The target was a PilZ domain-containing protein from Sphingomonadaceae.

Target sequence: MASRWRRRRVCELRAEGMAQMVALRDISGSGARLDTRHPPALGAQVELRHPHAGSIIARVSEIGEGEIRISFDRQEGSVAFALGAIAADMTRD

Starting binder sequence: SREARVRLTIQAMDAAARRMPASGPDVREVFDRLAEVLRGSFSREELIALLRTLIRRRRRMRAESPEHAAFYDEYIGLIRELLAEVQ

Predicted starting complex, target first:
């Protein structure tokens, strides 16, 4: 059986007055890893919009090669967002 | 607030349970991933609030959709385990 997270969900990332499509590589209750070629600045406030789990405000906590990590900063809905994204990604539409 | 965080989490857990088939080869895998998100995310007080709410919802779920109530059994078992860990 293929890995339960091998399918990378396309999400919208809004930052610095701009929007881009990113791939959701991984998610937890505290943050997410996103594939992008146009990383926002380190520490920037961003909004991640998942097609099925809704939206969440976050901050860029790490920038790597072709990838960023964002932190949800203990928001009230961070665990709920992560659960929703996982449930949607790992079940059939 | 703590109450809001618990409420939003319960809503998401319920929605996840309703997306799952009652049985199937993928159900355990999905639950294990959801459990990973839940582990380490809550204080003792939050875990107690989650547990109480899940037990109440399981009672309702057993009446309305018995096949999906099994997910609540798994959730409840997990939260009890997490409570034992945070002592």
């Amino acid at each position: 059986m293929a890995s339960r997270w091998r399918r990378r969900r396309v999400c919208e990332l809004r930052a610095e007055g701009m929007a881009q499509m990113v791939a959701l590589r991984d998610i937890s209750g505290s943050g997410a890893r996103l594939d992008t070629r146009h990383p926002p600045a380190l520490g920037a406030q961003v909004e991640l919009r998942h097609p099925h789990a809704g939206s969440i405000i976050a901050r860029v906590s790490e920038i790597g090669e072709g990838e960023i990590r964002i932190s949800f900063d203990r928001q009230e809905g961070s665990v709920a967002f992560a659960l929703g994204a996982i449930a949607a990604d790992m079940t059939r539409d | 607030s703590r109450e809001a965080r618990v409420r939003l989490t319960i809503q998401a857990m319920d929605a996840a349970a309703r997306r799952m088939p009652a049985s199937g080869p993928d159900v355990r895998e999905v639950f294990d991933r959801l459990a990973e998100v839940l582990r380490g995310s809550f204080s003792r007080e939050e875990l107690i609030a989650l547990l109480r709410t899940l037990i109440r919802r399981r009672r309702r779920m057993r009446a309305e959709s018995p096949e999906h109530a099994a997910f609540y059994d798994e959730y409840i078992g997990l939260i009890r385990e997490l409570l034992a860990e945070v002592q």

Every structure and binding outcome here came from computation, and none was measured.

## Positions 20, 34 and 37

I'd call M20E+L34F+V37S a heavy loser for predicted binding. In the starting binder, M20 had grazed the target's T91, while L34 and V37, on helix 2, covered a hydrophobic patch made of the target's V79, A82, L83 and I86. The mutant could not be placed reliably on the target. Extra bulk at 34 or a polar group at 37 may have disturbed that patch, but the mutations were not separated.

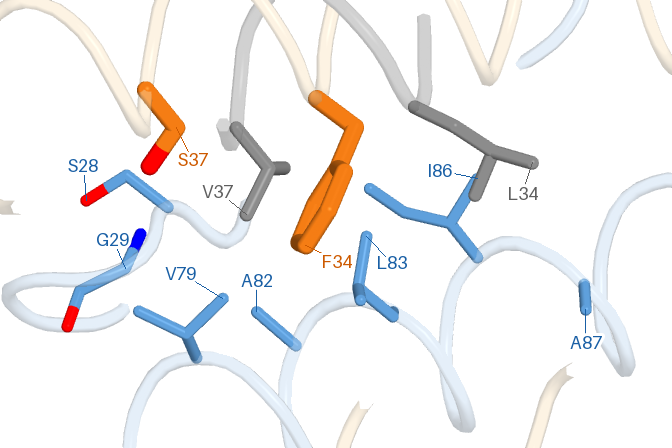
V37S and L34F are overlaid on the earlier pose near the target's V79, A82, L83 and I86, with old side chains gray, new ones orange and target residues blue. The close-ups each come from a single predicted structure, whose polar contacts are dashed; a bond that most other predictions lack is treated as absent in the text.

## Positions 9, 21 and 41

With T9V+P21I+S41D in place, the binder was predicted to outbind the starting design, and this mutant became the parent sequence. On helix 1, T9 had only brushed the target's V79, A80 and L83; valine, with a methyl replacing the hydroxyl, nestled against them. S41 had skimmed the target's V79, whereas D41 hydrogen-bonded to the backbone of the target's G29. Position 21 made no lasting contact either way. Both new interactions plausibly helped, though no mutation could take the credit alone.

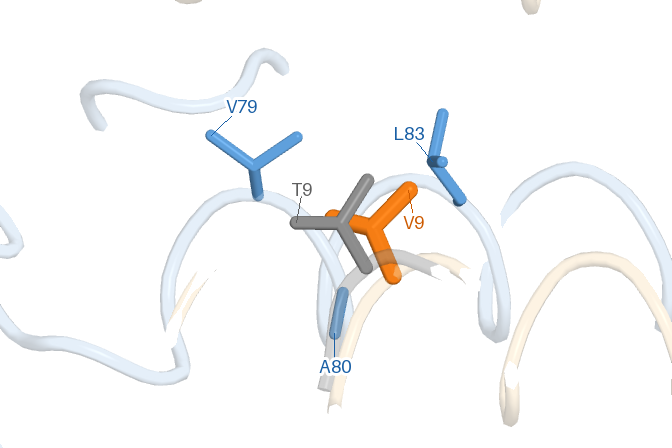
T9V is shown beside the target's V79, A80 and L83.

## Position 29

Given E29M, the model expected essentially unaltered binding, so the parent stayed. The binder's E29, on helix 2, had formed a salt bridge with the target's R4. Methionine gave that up and leaned on the target's W5. Either the bridge was worth little or the new packing made up for it.

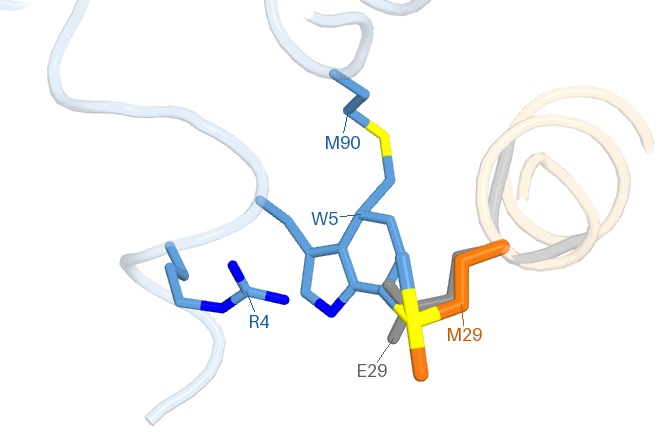
E29M is shown with the target's R4, W5 and M90.

## Position 55

The binder was changed by I55L, with no net effect on predicted binding, and the mutation was not kept. Neither side chain at this helix 3 position held any contact with the target. The bridge from the binder's E29 to the target's R4 vanished too, again at no evident cost.

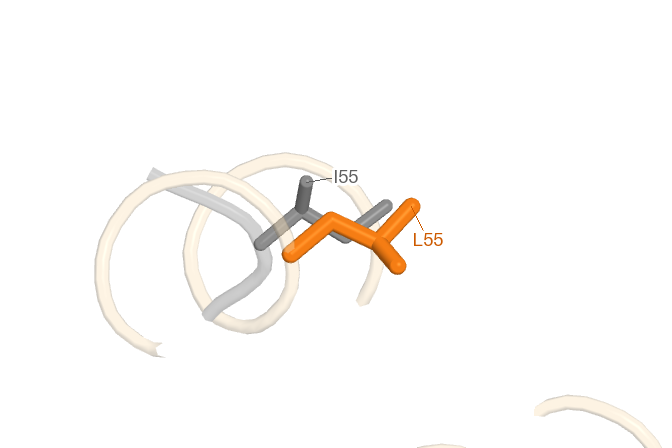
I55L is shown with no target residue near enough to draw.

## Position 23

I'd call S23R neutral for predicted binding. The binder's S23, on helix 1, had rested on the target's T91 and hydrogen-bonded to the backbone of its R92. Arginine preserved both interactions and also lay against the target's R92 and D93. The longer reach into this loop brought no clear benefit, so serine remained.

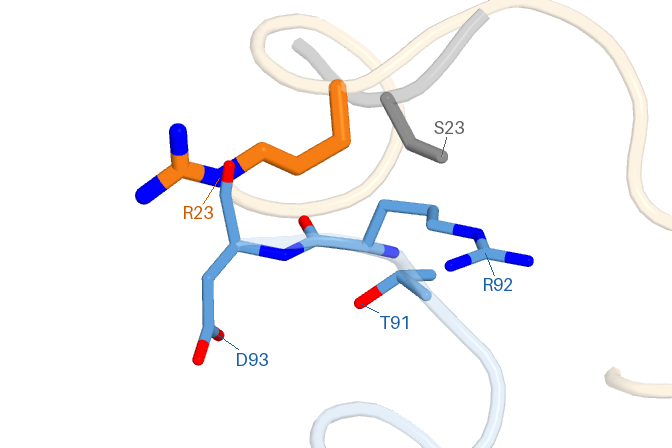
S23R is shown beside the target's T91, R92 and D93.

## Position 34

With L34N in place, the binder appeared to match the parent sequence in predicted binding. Leucine had lain against the target's L83 and I86, and asparagine retained only L83. You might expect a polar amide to be costly there, but the binder's V30 picked up the target's A87, perhaps compensating. The parent kept its leucine.

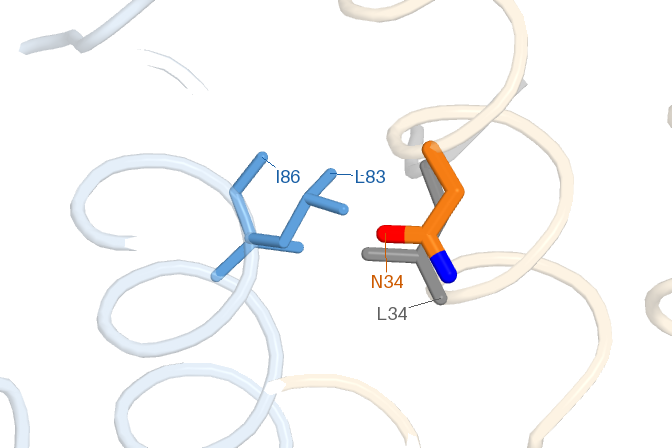
L34N is shown with the target's L83 and I86.

## Position 33

Given R33A, the model expected binding much as before, and the parent stood. The binder's R33, on helix 2, had looked important: it formed a salt bridge with the target's D26, hydrogen-bonded to the I27 backbone and rested on W5, I86 and M90. Alanine held on to M90 alone. The contacts did not explain this tolerance, although exposed polar interactions often gain little over contact with water.

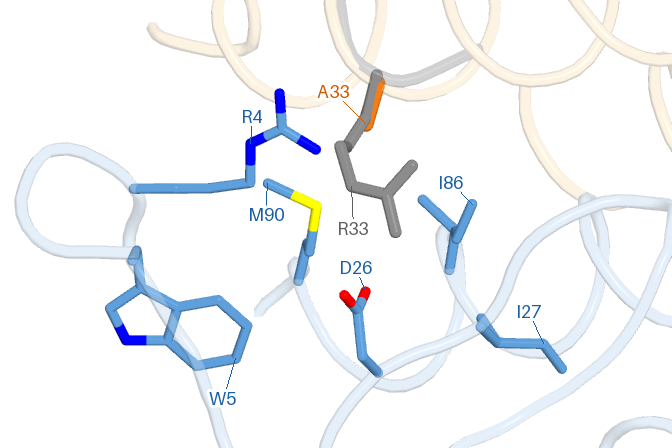
R33A is shown among the target's W5, D26, I27, I86 and M90.

## Positions 12, 29 and 34

The binder was changed by A12I+E29W+L34I, and what followed was a severe impairment of predicted binding. Its position on the target shifted. Binder residue 12 moved from the target's A80 to L83 and A87, W29 lay on the target's R4, D89 and M90 without the salt bridge, and I34 lost hold of the target. The binder's S1, A4 and R5 also let go of the target's E76. Added bulk may have pried the helices out of register, but I couldn't blame any one mutation.

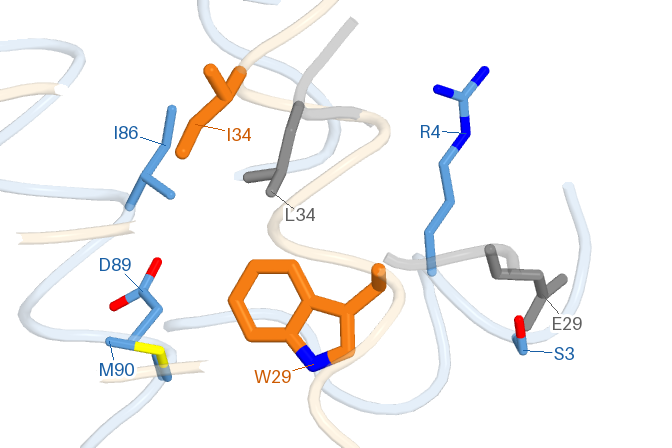
E29W and L34I are shown near the target's R4, I86, D89 and M90, with the old binder overlaid on the new pose.

## Position 34 again

I'd call L34S neutral for predicted binding, and it was not adopted. Serine only grazed the target's L83 and I86, where leucine had sat snugly. Meanwhile the binder's V30 reached the target's A87 and its V37 reached A82. As with asparagine, neighbors may have covered for the missing leucine.

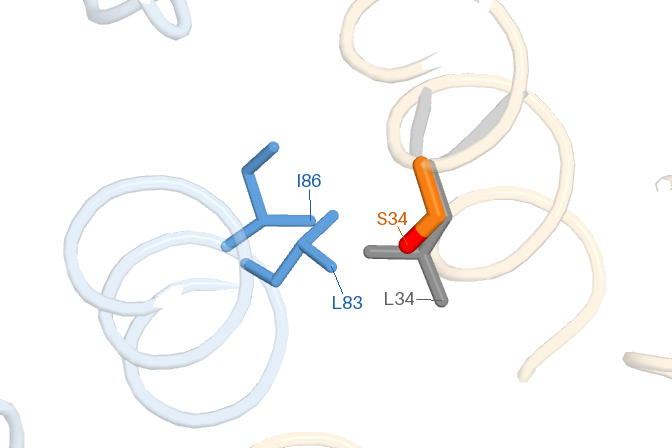
L34S is shown beside the target's L83 and I86.

## Positions 5, 30 and 37

With R5M+V30T+V37L in place, the binder was predicted to fall far short of the parent sequence. Its R5, V30 and V37 had touched the target's E76, M90 and L83, respectively, but the mutant had no dependable bound arrangement. Lost charge at 5, added polarity at 30 and extra length at 37 were all possible causes.

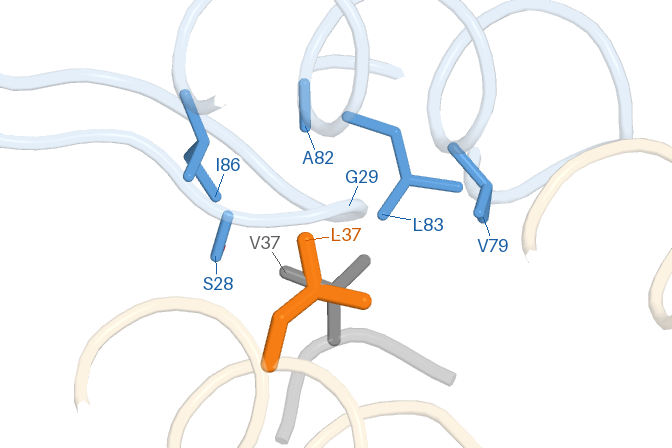
V37L is shown with the target's G29, V79, A82, L83 and I86.

## Position 5

Given R5K, the model expected diminished binding. Arginine, near the start of the binder's helix 1, had lain against the target's E76, while lysine merely brushed E76 and V79. The binder's A4 also lost E76, and its V9 lost the target's L83. Since the charge was conserved, I inferred that arginine's reach and broad, flat tip helped seat this helix.

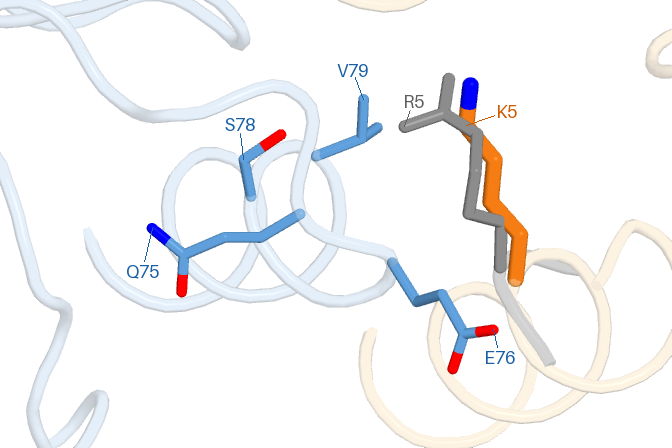
R5K is shown near the target's Q75, E76, S78 and V79.

## Position 23 again

The binder was changed by S23Q, which left predicted binding about the same and the parent in place. Glutamine kept serine's contact with the target's T91 and its hydrogen bond to the R92 backbone, and added packing on R92. All three polar residues tried here made that bond, suggesting that length mattered little.

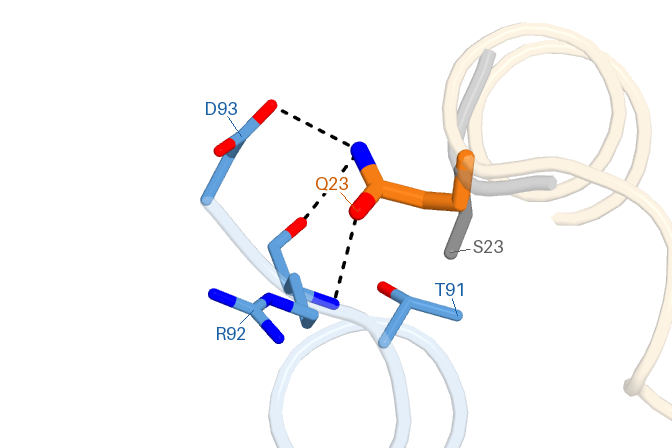
S23Q is shown beside the target's T91, R92 and D93.

## Position 37

I'd call V37F a major loser for predicted binding. The binder's valine had sat against the target's L83, and with phenylalanine no credible complex emerged. The ring was hydrophobic, as the patch would seem to invite, but probably too large for the space between the two proteins.

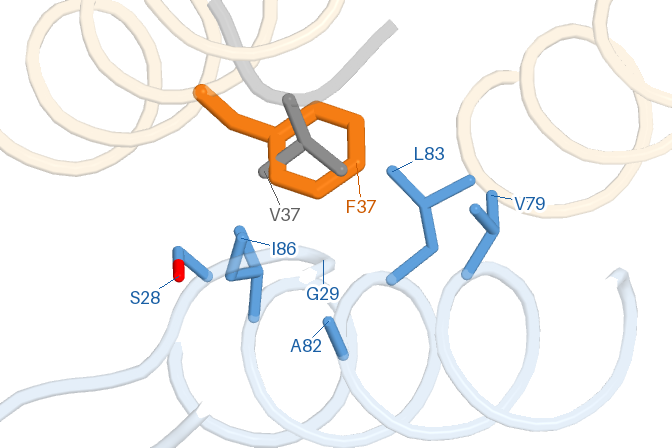
V37F is shown among the target's S28, G29, V79, A82, L83 and I86.

## Position 19

With R19S in place, the binder was expected to underperform the parent sequence. R19, on helix 1, had hydrogen-bonded to the target's H52 and stretched across H52, A87 and A88. Serine replaced all this with a hydrogen bond to the target's T91. It was presumably too short to span the same surface, and it lacked the charge.

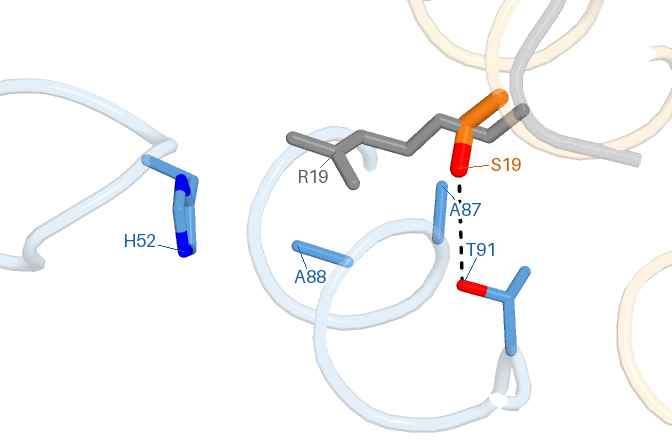
R19S is shown with the target's H52, A87, A88 and T91.

## Position 19 again

Given R19Y, the model also expected weaker binding than the parent's. Tyrosine preserved the hydrogen bond to the target's H52 and the packing on H52 and A88, while trading A87 for T91. So size and a hydrogen bond were apparently not enough. Taken with serine, this pointed to arginine's positive charge or its long, flexible shape.

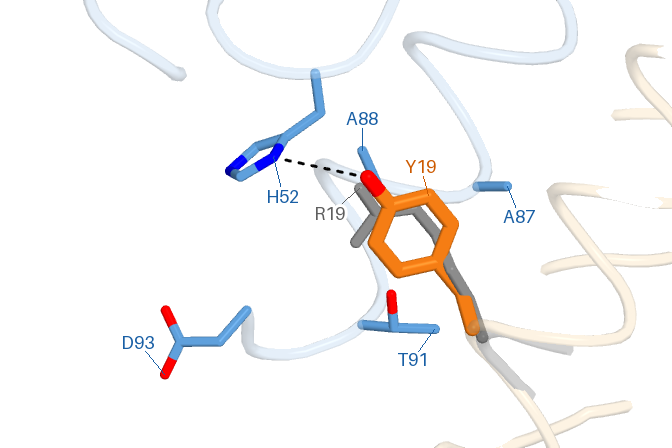
R19Y is shown with the target's H52, A87, A88, T91 and D93.

## Positions 9, 19 and 29

The binder was changed by V9I+R19F+E29P, and predicted binding dropped steeply, with no trustworthy placement on the target. Isoleucine added bulk where valine had fitted the target's V79, A80 and L83. Phenylalanine could not supply arginine's hydrogen bond to the target's H52. Proline removed the charge facing the target's R4 and may have distorted helix 2. Any of these could have contributed.

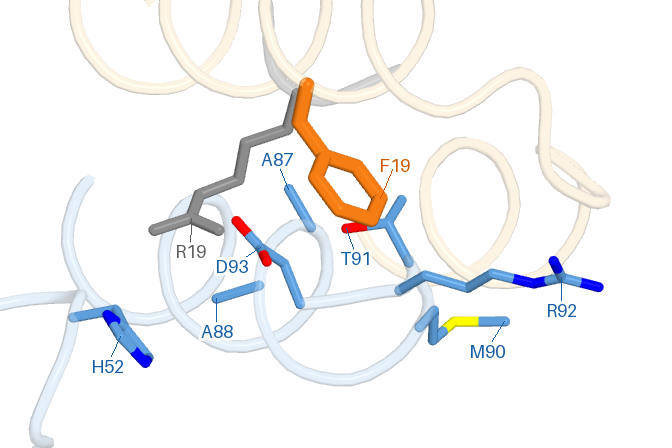
R19F is overlaid on the earlier pose near the target's H52, A87, A88 and T91.

## Back to position 37

I'd call V37A a loser for predicted binding, though a milder one than V37F. The binder still docked, but alanine only skimmed the target's G29, V79, L83 and I86, giving up valine's firm contact with L83. Removing the two methyl groups probably left the space underfilled.

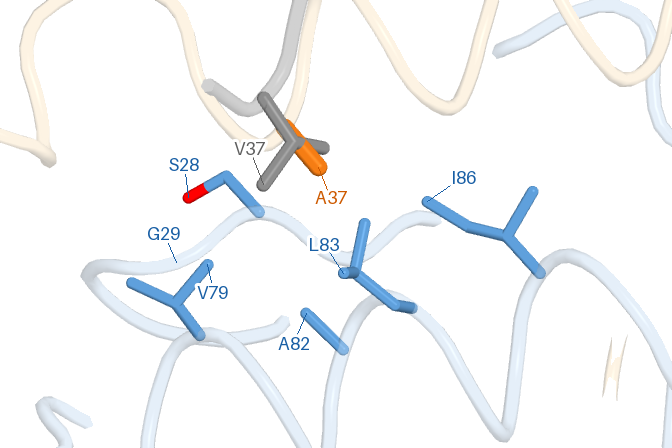
V37A is shown among the target's G29, V79, A82, L83 and I86.

## Another side chain at 37

With V37H in place, the binder was predicted to do far worse than the parent sequence, and its position on the target was uncertain. Histidine put a polar ring where valine had met the target's L83. Alongside phenylalanine and alanine, this suggested a tight hydrophobic site where too much bulk cost more than too little.

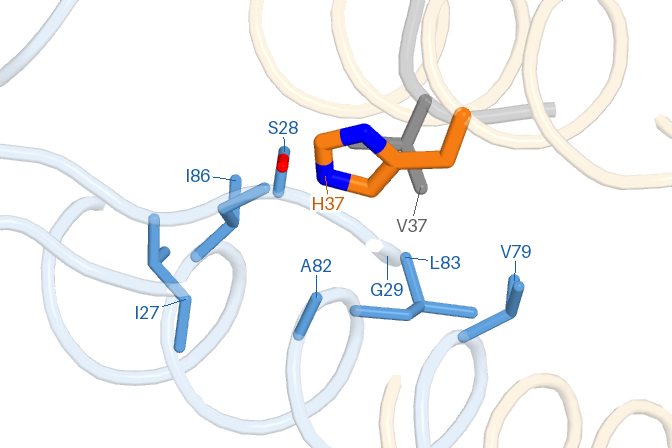
V37H is shown among the target's I27, G29, V79, L83 and I86.

## Position 76

Given I76L, the model expected improved binding, and this mutant became the parent sequence. The residue, on the binder's helix 4, had no sustained target contact before or after. Elsewhere, the binder's A12, M13 and L38 settled onto the target's L83, while its R5, V9 and E29 released the target's E76, A80 and R4, respectively. The effect was presumably indirect, perhaps through repacking within the binder.

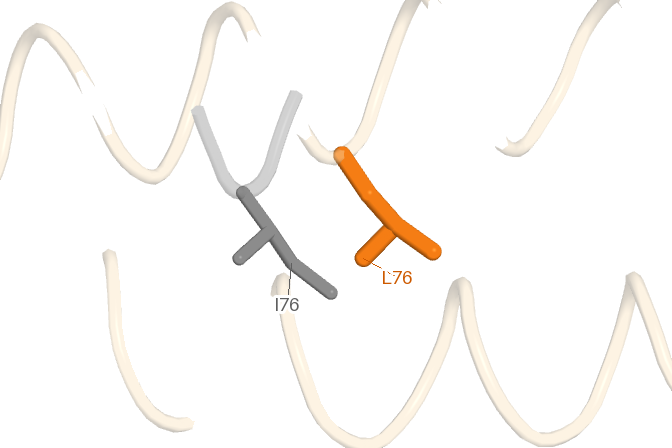
I76L is shown with the old binder overlaid on the new pose and no target residue near enough to draw.

## What the predictions favored

The best design overall carried T9V+P21I+S41D+I76L. It had a confidently modelled interface and was predicted to bind better than the starting design.

Final binder sequence: SREARVRLVIQAMDAAARRMIASGPDVREVFDRLAEVLRGDFSREELIALLRTLIRRRRRMRAESPEHAAFYDEYLGLIRELLAEVQ

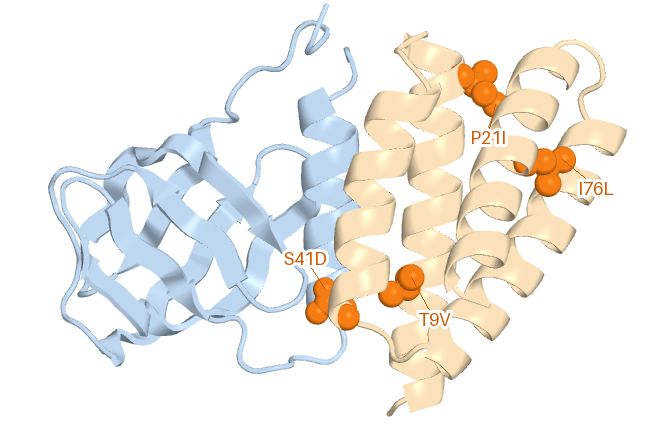
The final complex is shown with the target pale blue, the binder pale orange and the side chains that differ from the start as orange spheres.

The predictions favored a close hydrophobic fit around the target's L83, supplied by the binder's V9, A12, M13, L34, V37 and L38. Position 37 was especially demanding: it called for valine, with alanine apparently too small and rings too large. Valine at 9 and aspartate at 41, which bonded to the target's G29 backbone, belonged to the favored design, although they arrived together with I21. Leucine at 76 helped from outside the interface.

Arginine was preferred at binder position 19, where it finally lay across the target's A87 and A88 and formed a salt bridge with D93. It also beat lysine at position 5, near the target's E76, although that contact did not persist in the final design. Binder positions 23, 29, 33 and 34 tolerated the single mutations tried, even some that removed attractive contacts.

On these predictions, I would avoid resizing residue 37, replacing R5 or R19, or enlarging several interface side chains at once.